The target was a YaeQ family protein from Gammaproteobacteria incertae sedis.

Target sequence: MAEKSTIYRATINLSDIDRGVYTEQQLTLACHPSETMERLLVRIIAYCLCFEETLEFTKGICEGTSPDIWMRDQDGRILHWLEVGLPTPERIQEACRRAKHATFYLYGQHLDRWLQMHGEKLTALSRLQLFRIEADFLKSLVNSASRKMSWTVTQTEGTLYLSDGTQDLTTPITLIKLP

Starting minibinder: MRRRNDREAEERRRRRRYYGRGKEAFMSMAEQIMGRPLDEDEVEDILSDPEKLEEFEEKLRRFLREKRRRRRRR

Predicted starting complex, target first:
């Protein structure tokens, strides 16, 4: 029998001061058994940081040809490809070929090694942004995660301020400079 | 010198958008940053005027920058 995804619901009060976007969003996300809680939360963070009204979650890791989140125009052209984790350089290059802009939120204990191994292959990709999310921030957020979450999220000047109702977290979201 | 992109700044002001309960999100965020309740009429006045909103947003950025400076020194 196929394993069932777990449904998570998140109410997000988002204030992106730099983009002037202020919104409340109600999100319902499926988390496949092979997806960690950490990855689920980073998908939500990516959605917040890149919010546009037409931004859509996909089936994510269950559908290998799609990003985690995208924005498409009326013709189906991909305007923004958002993905989380540590993909292969080939995956990143494909995202940049298929989309006008591609943004990746990178995290985890292997990130520094990943950058050392792959960074040079990516330096010429002008459509690409890579951001680091800090491990301590994610650990704190995972520790309080539940099936229903309510976050207040503020972003400005490369810094994310997040309250999940039990703690107030602050972390840089750092644009990675490639060699 | 600095290259000032007045067109880019104007586009950001024109693109401010409030979705769902976006005004409540703004008010809650502002109160959290400033550490006190805000008058709903004051908030509505700020939100109705692009110049007031830009000034207020910069004020909030200054508050947040000071908080980050204090955290780094600790």
């Amino acid at each position: 029998m196929a394993e069932k995804s777990t449904i998570y619901r998140a109410t997000i009060n988002l204030s992106d001061i730099d983009r002037g976007v202020y919104t409340e969003q109600q999100l319902t996300l499926a988390c496949h058994p092979s997806e960690t809680m950490e990855r689920l939360l980073v998908r939500i963070i990516a959605y917040c940081l890149c919010f546009e009204e037409t931004l859509e979650f996909t089936k994510g890791i269950c559908e290998g040809t799609s990003p985690d989140i995208w924005m498409r125009d009326q013709d189906g052209r991909i305007l923004h490809w958002l993905e989380v984790g540590l993909p292969t350089p080939e995956r990143i290059q494909e995202a940049c070929r298929r989309a006008k802009h591609a943004t990746f939120y990178l995290y985890g204990q292997h990130l520094d090694r990943w950058l050392q191994m792959h960074g040079e292959k990516l330096t010429a990709l002008s459509r690409l942004q890579l951001f680091r999310i800090e491990a301590d921030f994610l650990k704190s957020l995972v520790n309080s995660a539940s099936r229903k979450m309510s976050w207040t999220v503020t972003q400005t000047e490369g810094t994310l301020y997040l309250s999940d109702g039990t703690q107030d977290l602050t972390t840089p979201i750092t644009l990675i400079k490639l060699p | 010198m600095r290259r000032r992109n007045d067109r880019e700044a104007e586009e950001r002001r024109r693109r401010r958008r409030y979705y769902g309960r976006g005004k409540e999100a703004f008010m809650s965020m502002a109160e959290q940053i400033m550490g006190r309740p805000l008058d709903e009429d004051e908030v509505e006045d700020i939100l109705s005027d692009p110049e007031k909103l830009e000034e207020f947003e910069e004020k909030l950025r200054r508050f947040l920058r000071e908080k980050r400076r204090r955290r780094r020194r600790r």

All structures were predictions, and every effect on binding was computed from the modelled interfaces rather than measured.

## Variant 1

The binder received alanine in place of Gly22, lysine in place of Glu24 and alanine in place of Ser28, all in helix 1. Gly22 had only grazed target Tyr22, Thr23 and Glu24; the others had no stable partner.

Computed binding went up, and this variant became the incumbent, the design on which further replacements were made. Ala22 packed against target Tyr22, Ala28 against target Asn13 and Thr152, and Lys24 formed a salt bridge with target Glu24. Backbone hydrogen bonding to the target shifted from binder Arg17 to Arg21. Small, helix-favoring side chains and a complementary charge may all have helped.

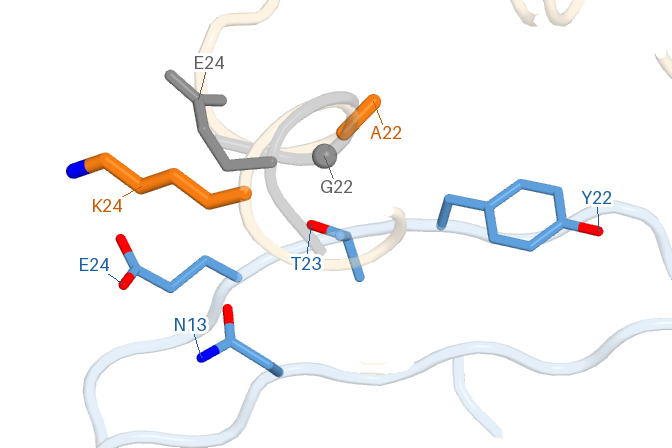
Alanine in place of Gly22 and lysine in place of Glu24 (old side chains gray, new orange), with target Asn13, Tyr22, Thr23 and Glu24 in blue. Only one of the repeated predictions is pictured each time, with dashes for its possible hydrogen bonds; some don't hold up in repeat predictions, and the text doesn't count them.

## Variant 2

This variant had glutamine in place of Glu8, arginine in place of Glu57 and glutamate in place of Leu60. Glu8 had no lasting contact. In helix 3, Glu57 and Leu60 had rested on target Ile17, and Glu57 had also hydrogen-bonded to target Tyr22.

Computed binding fell sharply, and the binder could not be placed reliably. A charge where leucine had covered a hydrophobic side chain was one plausible cause, and the loss of glutamate's hydrogen-bond acceptor another.

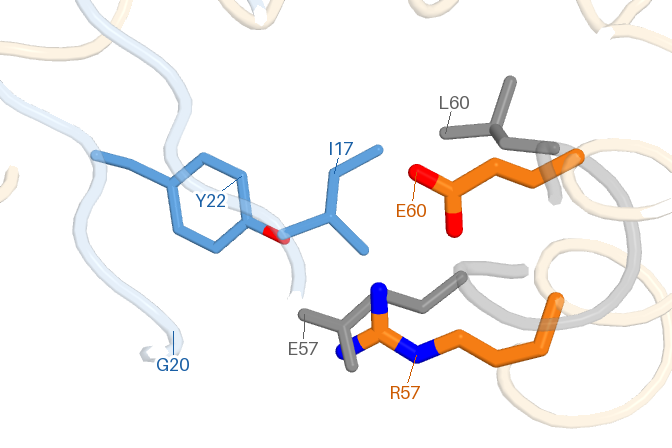
Arginine in place of Glu57 and glutamate in place of Leu60, overlaid on the incumbent's pose near target Ile17 and Tyr22.

## Variant 3

Next came tryptophan in place of Glu8, glutamine in place of Met29 and histidine in place of Gln32. Met29 had lain against target Ser15, Ile17, Tyr22 and Thr154. Gln32 had hydrogen-bonded to target Thr154 and the backbone of Thr152 and Tyr161.

The result was a large drop in computed binding. Gln29 kept only target Ser15, while His32 and Trp8 held no steady contact. Thinner packing and lost hydrogen bonds probably shared the blame.

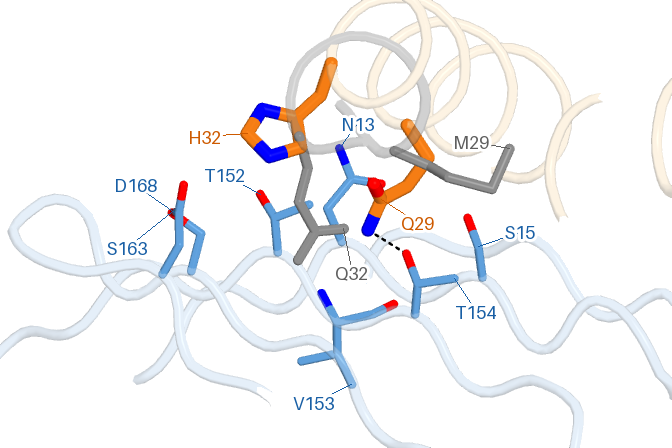
Glutamine in place of Met29 and histidine in place of Gln32, near target Ser15, Thr152 and Thr154.

## Variant 4

The replacements were methionine in place of Arg21, leucine in place of Ala22 and aspartate in place of Glu57. Arg21 had paired backbones with target Glu24, and the other two had touched target Tyr22.

Computed binding went far down, leaving no trustworthy pose. Leucine may have crowded the tyrosine, and aspartate, one carbon shorter than glutamate, may have failed to reach it.

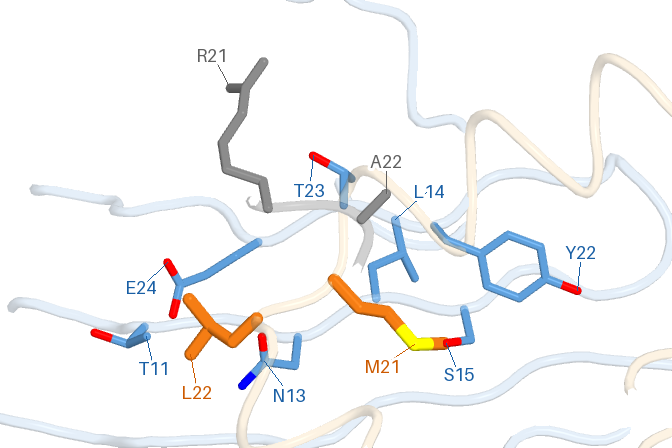
Methionine in place of Arg21 and leucine in place of Ala22, overlaid on the incumbent's pose near target Tyr22, Thr23 and Glu24.

## Variant 5

Here the binder carried phenylalanine in place of Arg12, glutamate in place of Lys24 and alanine in place of Glu57. Arg12 had no regular partner, Lys24 had paired with target Glu24, and Glu57 with target Tyr22.

Computed binding dropped steeply, and the binder's position became uncertain. Glutamate presumably repelled target Glu24, and alanine's side chain could not hydrogen-bond to the tyrosine.

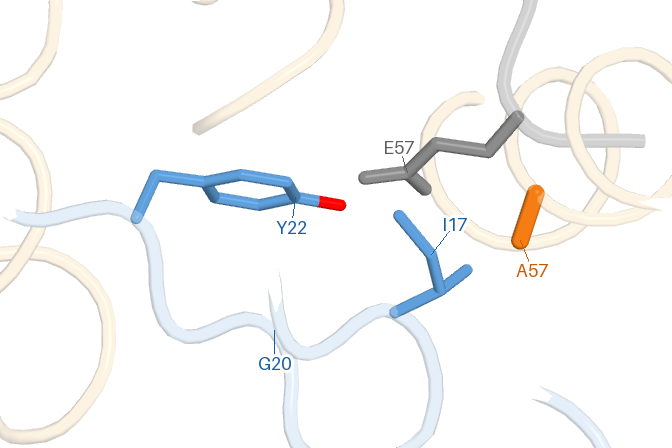
Alanine in place of Glu57, near target Ile17, Gly20 and Tyr22.

## Variant 6

This variant combined glutamine in place of Glu8, leucine in place of Arg12 and tyrosine in place of Arg61. Only Arg61 had engaged the target, through a salt bridge to Asp18, a hydrogen bond to Thr156 and packing on Ile17 and Glu157.

A large loss of computed binding followed, without a dependable pose. This acidic patch likely needed the positive charge that tyrosine lacked.

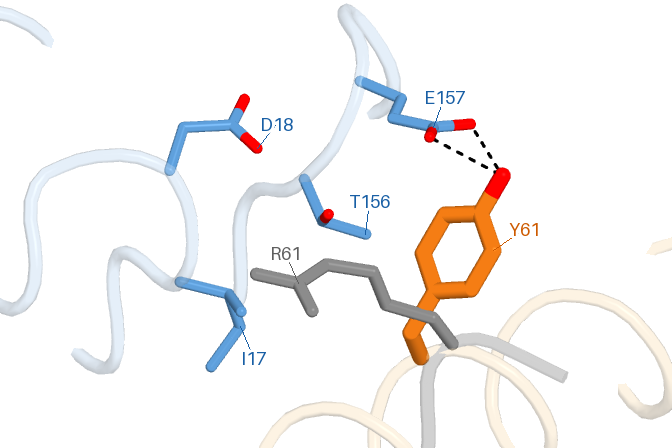
Tyrosine in place of Arg61, near target Ile17, Asp18, Thr156 and Glu157.

## Variant 7

The binder took asparagine in place of Ala22, leucine in place of Gln32 and histidine in place of Leu64. Ala22 had touched target Tyr22, Gln32 had bonded to the target's strands, and Leu64 had leaned on target Tyr161.

Computed binding fell heavily, and no convincing complex emerged. Leucine could not reproduce glutamine's hydrogen bonds, and the polar newcomers may have fitted poorly against the tyrosines.

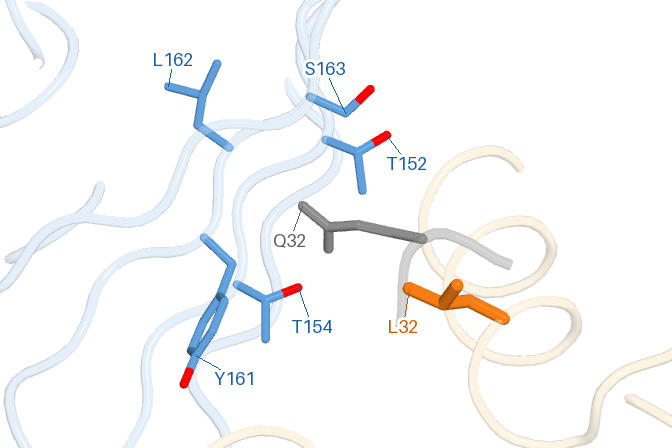
Leucine in place of Gln32, overlaid on the incumbent's pose near target Thr152, Thr154 and Tyr161.

## Variant 8

The changes were tyrosine in place of Phe26, valine in place of Ile33 and phenylalanine in place of Leu64. The old residues had packed against target Tyr22, Thr154 and Tyr161, respectively.

Computed binding went down by a wide margin. Tyr26 kept its partner, Val33 lost contact, and Phe64 spread across target Ile17, Thr154, Thr156 and Tyr161. Meanwhile binder Ala25, Met29 and Gln32 each lost an interaction. The large ring may have gained its contacts by displacing helix 1.

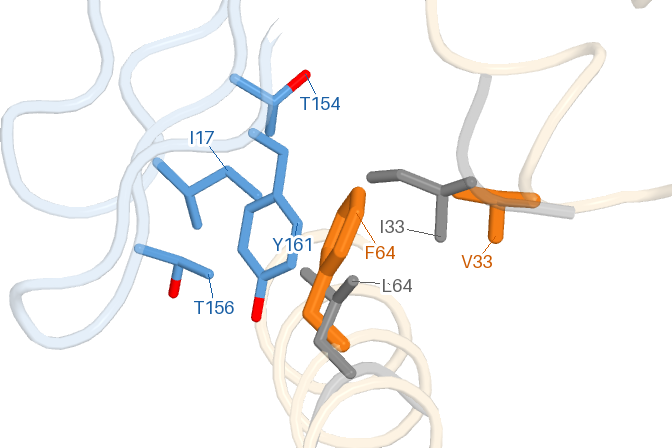
Phenylalanine in place of Leu64 and valine in place of Ile33, near target Ile17, Thr154, Thr156 and Tyr161.

## Variant 9

This variant had arginine in place of Glu8, asparagine in place of Arg12 and arginine in place of Lys24. Only Lys24 had held a partner, target Glu24.

Computed binding was essentially unchanged, so the incumbent stayed. Arg24 preserved the salt bridge, suggesting that either positive side chain could serve. Binder Gln32 lost its hydrogen bonds while Arg71 gained one to target Thr170, perhaps in compensation.

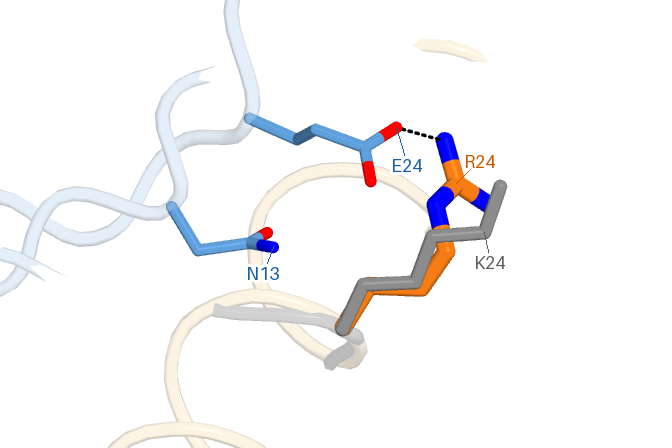
Arginine in place of Lys24, near target Asn13 and Glu24.

## Variant 10

Next were methionine in place of Glu8, isoleucine in place of Arg21 and tyrosine in place of Arg71. Arg21 had packed and paired backbones with target Glu24, whereas Arg71 had merely brushed target Thr170.

Computed binding declined. Ile21 rested on target Thr23 without the backbone bond, Met8 and Tyr71 found no partner, and binder Ala25 lost target Asn13 and Ser15. Isoleucine, branched close to the backbone, may have disturbed the local fit.

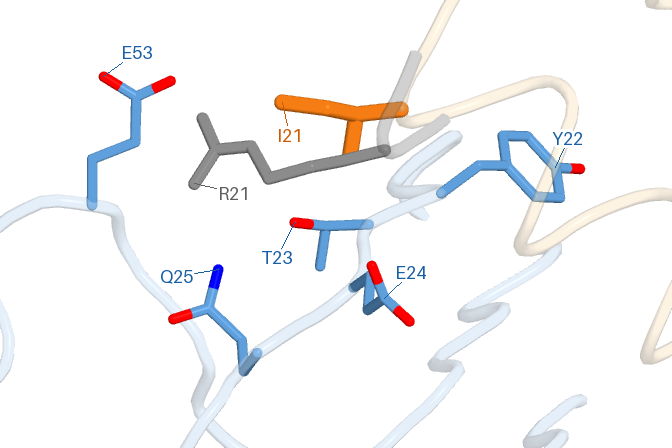
Isoleucine in place of Arg21, near target Thr23, Glu24 and Glu53.

## Variant 11

The binder received glutamine in place of Arg12, leucine in place of Met29 and glycine in place of Arg65. Met29 had nestled among target Ser15, Ile17, Tyr22 and Thr154, and Arg65 had formed a salt bridge with target Glu157.

Computed binding plunged, with no reliable placement. Glycine removed a charge and probably loosened helix 3, while leucine's fork may not have fitted methionine's space.

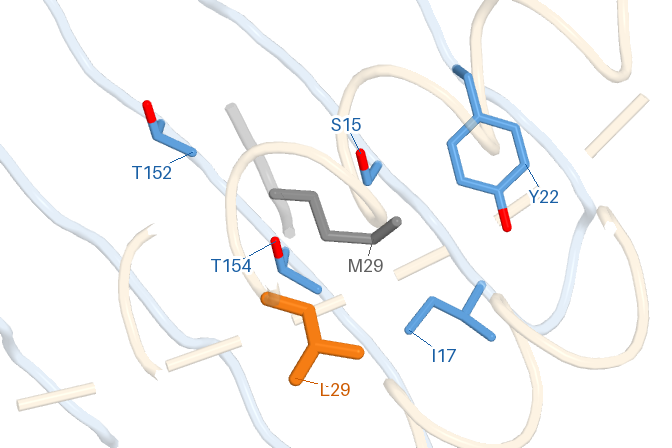
Leucine in place of Met29, overlaid on the incumbent's pose near target Ser15, Ile17, Tyr22 and Thr154.

## Variant 12

This variant put threonine in place of Ala25, phenylalanine in place of Leu53 and glycine in place of Arg61. Ala25 had sat against target Asn13, Ser15, Tyr22 and Thr23, Leu53 had skimmed that tyrosine, and Arg61 had paired with target Asp18.

Computed binding was much lower and the pose unresolved. Crowding at position 25 or the missing salt bridge could each have been responsible.

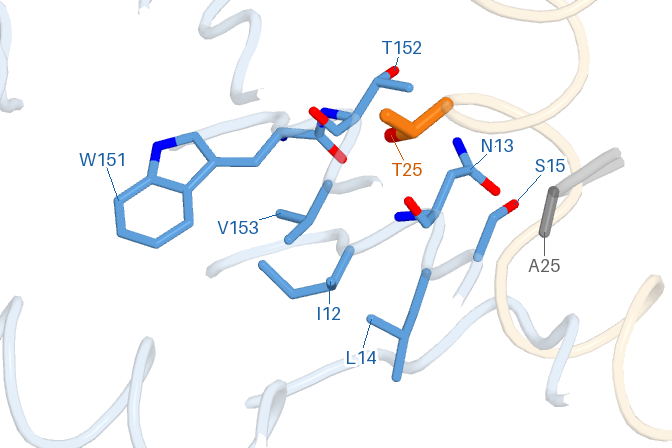
Threonine in place of Ala25, overlaid on the incumbent's pose near target Asn13, Ser15 and Thr152.

## Variant 13

The replacements were asparagine in place of Glu8, valine in place of Arg12 and asparagine in place of Gln32. Only Gln32 had reached the target, at Thr152, Thr154 and Tyr161.

Computed binding went down. Asn32 only grazed target Ser163, and binder Ile33 slipped off target Thr154. The same amide on a shorter side chain apparently could not span the gap.

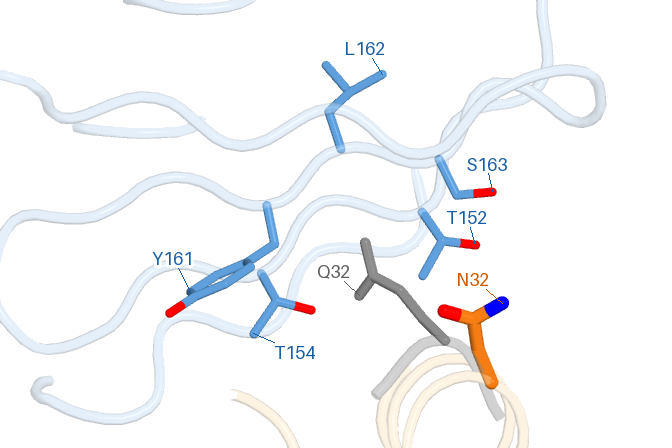
Asparagine in place of Gln32, near target Thr152, Thr154, Tyr161 and Ser163.

## Variant 14

Here the binder had methionine in place of Ala28, leucine in place of Gln32 and serine in place of Arg61. Ala28 had touched target Asn13 and Thr152, Gln32 had bonded to the strands, and Arg61 to target Asp18 and Thr156.

Computed binding sank steeply, and the predicted arrangement was unreliable. Removing two polar anchors was a likely cause, though methionine's bulk may have contributed.

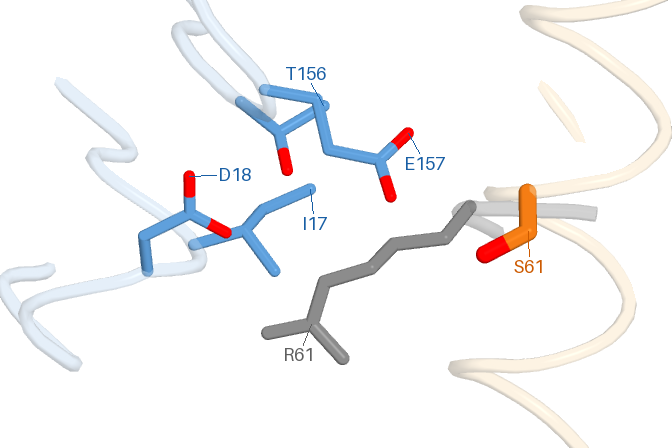
Serine in place of Arg61, overlaid on the incumbent's pose near target Asp18, Thr156 and Glu157.

## Variant 15

This variant carried threonine in place of Met29, alanine in place of Leu64 and lysine in place of Arg68. Met29 had packed among target Ser15, Ile17, Tyr22 and Thr154, Leu64 had touched target Tyr161, and Arg68 had bonded to target Glu157 and Tyr161.

Computed binding rose, and all three replacements passed into the new incumbent. Thr29 hydrogen-bonded to target Ser15 and Thr154, and Lys68 to target Thr159. Ala64 still packed on target Tyr161 and bonded to it through the binder's backbone. Binder Ile33 and Lys67 also reached that ring, and Lys67 paired with target Asp168. Threonine plausibly suited its hydroxyl-bearing neighbors, while alanine may have let the tyrosine settle closer.

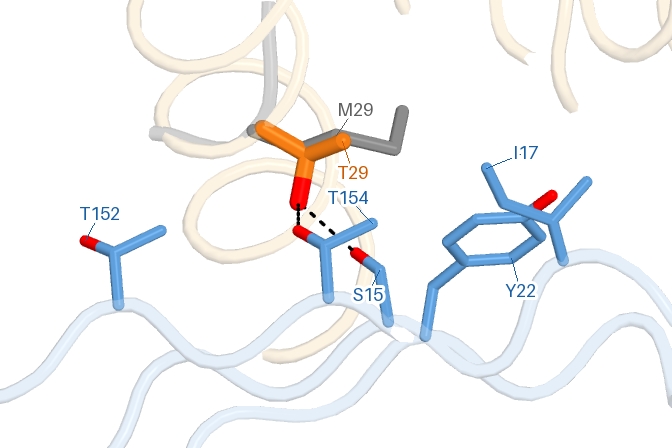
Threonine in place of Met29, near target Ser15, Ile17, Tyr22 and Thr154.

## Variant 16

The binder took glutamine in place of Arg21, glycine in place of Ala25 and phenylalanine in place of Lys67. In the incumbent, Arg21 and Lys67 had formed salt bridges with target Glu53 and Asp168, respectively, and Ala25 had touched target Asn13, Tyr22 and Thr23.

Computed binding fell a long way, with no credible pose. Losing both charges probably hurt, as may have glycine's flexibility and missing methyl group.

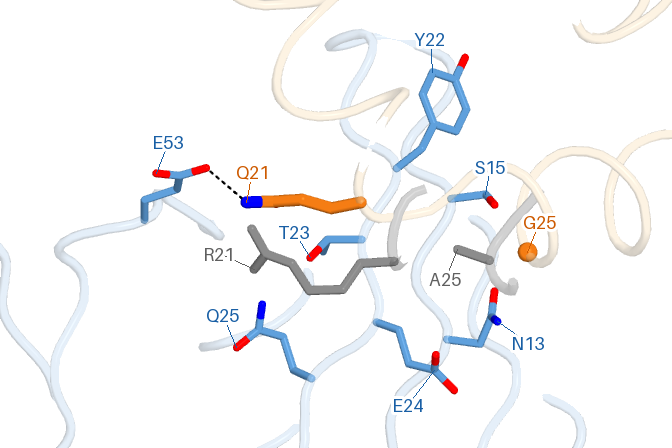
Glutamine in place of Arg21 and glycine in place of Ala25, near target Asn13, Tyr22, Glu24 and Glu53.

## Variant 17

Next came asparagine in place of Ala25, threonine in place of Gln32 and histidine in place of Arg65. Ala25 and Gln32 had met the target's strands, and Arg65 had paired with target Glu157.

The fall in computed binding was large, and the binder's placement doubtful. Asparagine may have been too big, threonine too short, and the mostly neutral histidine a poor partner for glutamate.

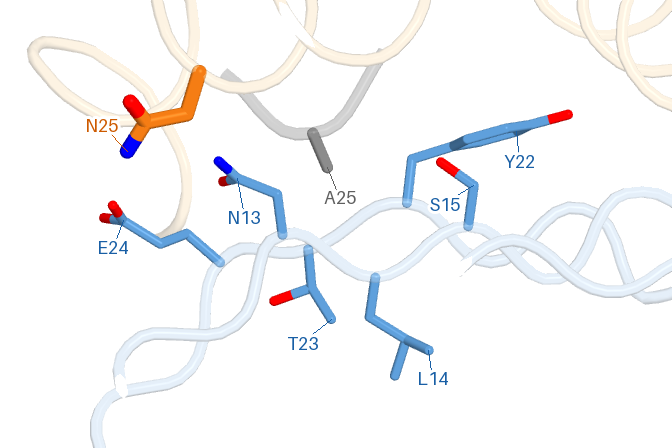
Asparagine in place of Ala25, overlaid on the incumbent's pose near target Asn13, Ser15 and Tyr22.

## Variant 18

This variant had proline in place of Arg21, leucine in place of Ala25 and alanine in place of Leu53. Arg21 had paired backbones with target Glu24, while Ala25 and Leu53 had both touched target Tyr22.

Computed binding dropped greatly, and no pose could be trusted. Proline, rigid and lacking an amide hydrogen, may have disrupted the backbone pairing, and leucine probably overfilled position 25.

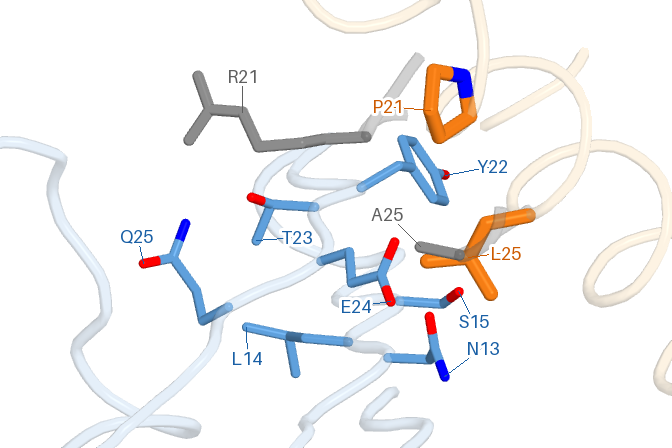
Leucine in place of Ala25 and proline in place of Arg21, near target Asn13, Tyr22, Thr23 and Glu24.

## What the predictions favored

Variant 15, which included the replacements of variant 1, was the best design, with computed binding far above that of the start.

Final sequence: MRRRNDREAEERRRRRRYYGRAKKAFMATAEQIMGRPLDEDEVEDILSDPEKLEEFEEKLRRFAREKKRRRRRR

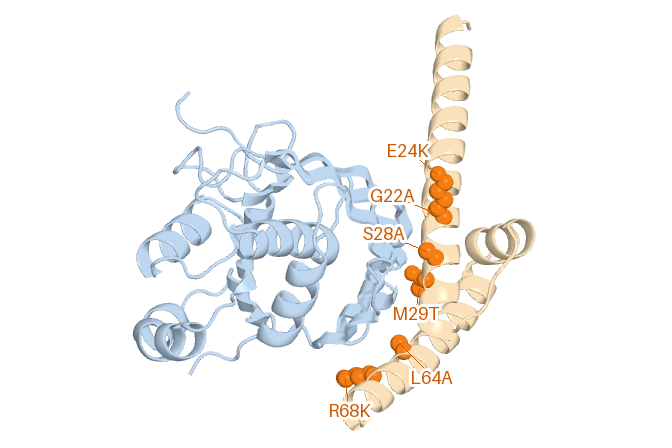
The final complex, with the target pale blue, the binder pale orange and side chains differing from the start as orange spheres.

Because replacements were always tested together, individual preferences remained inferences. In binder helix 1, the predictions favored alanines at 22, 25 and 28, close against the strands bearing target Asn13 and Tyr22. They favored threonine at 29 between target Ser15 and Thr154, and glutamine's full reach at 32. Binder Phe26, Ile33, Leu53 and Leu60 supplied hydrophobic packing, Glu57 hydrogen-bonded to target Tyr22, and a small residue at 64 suited target Tyr161.

Around these contacts, the predictions favored positive side chains at binder positions 21, 24, 61, 65 and 67, facing target Glu53, Glu24, Asp18, Glu157 and Asp168, respectively. They disfavored variants that removed those charges, enlarged the alanine positions, shortened Gln32 or Glu57, or put glycine or proline into the contacting helices.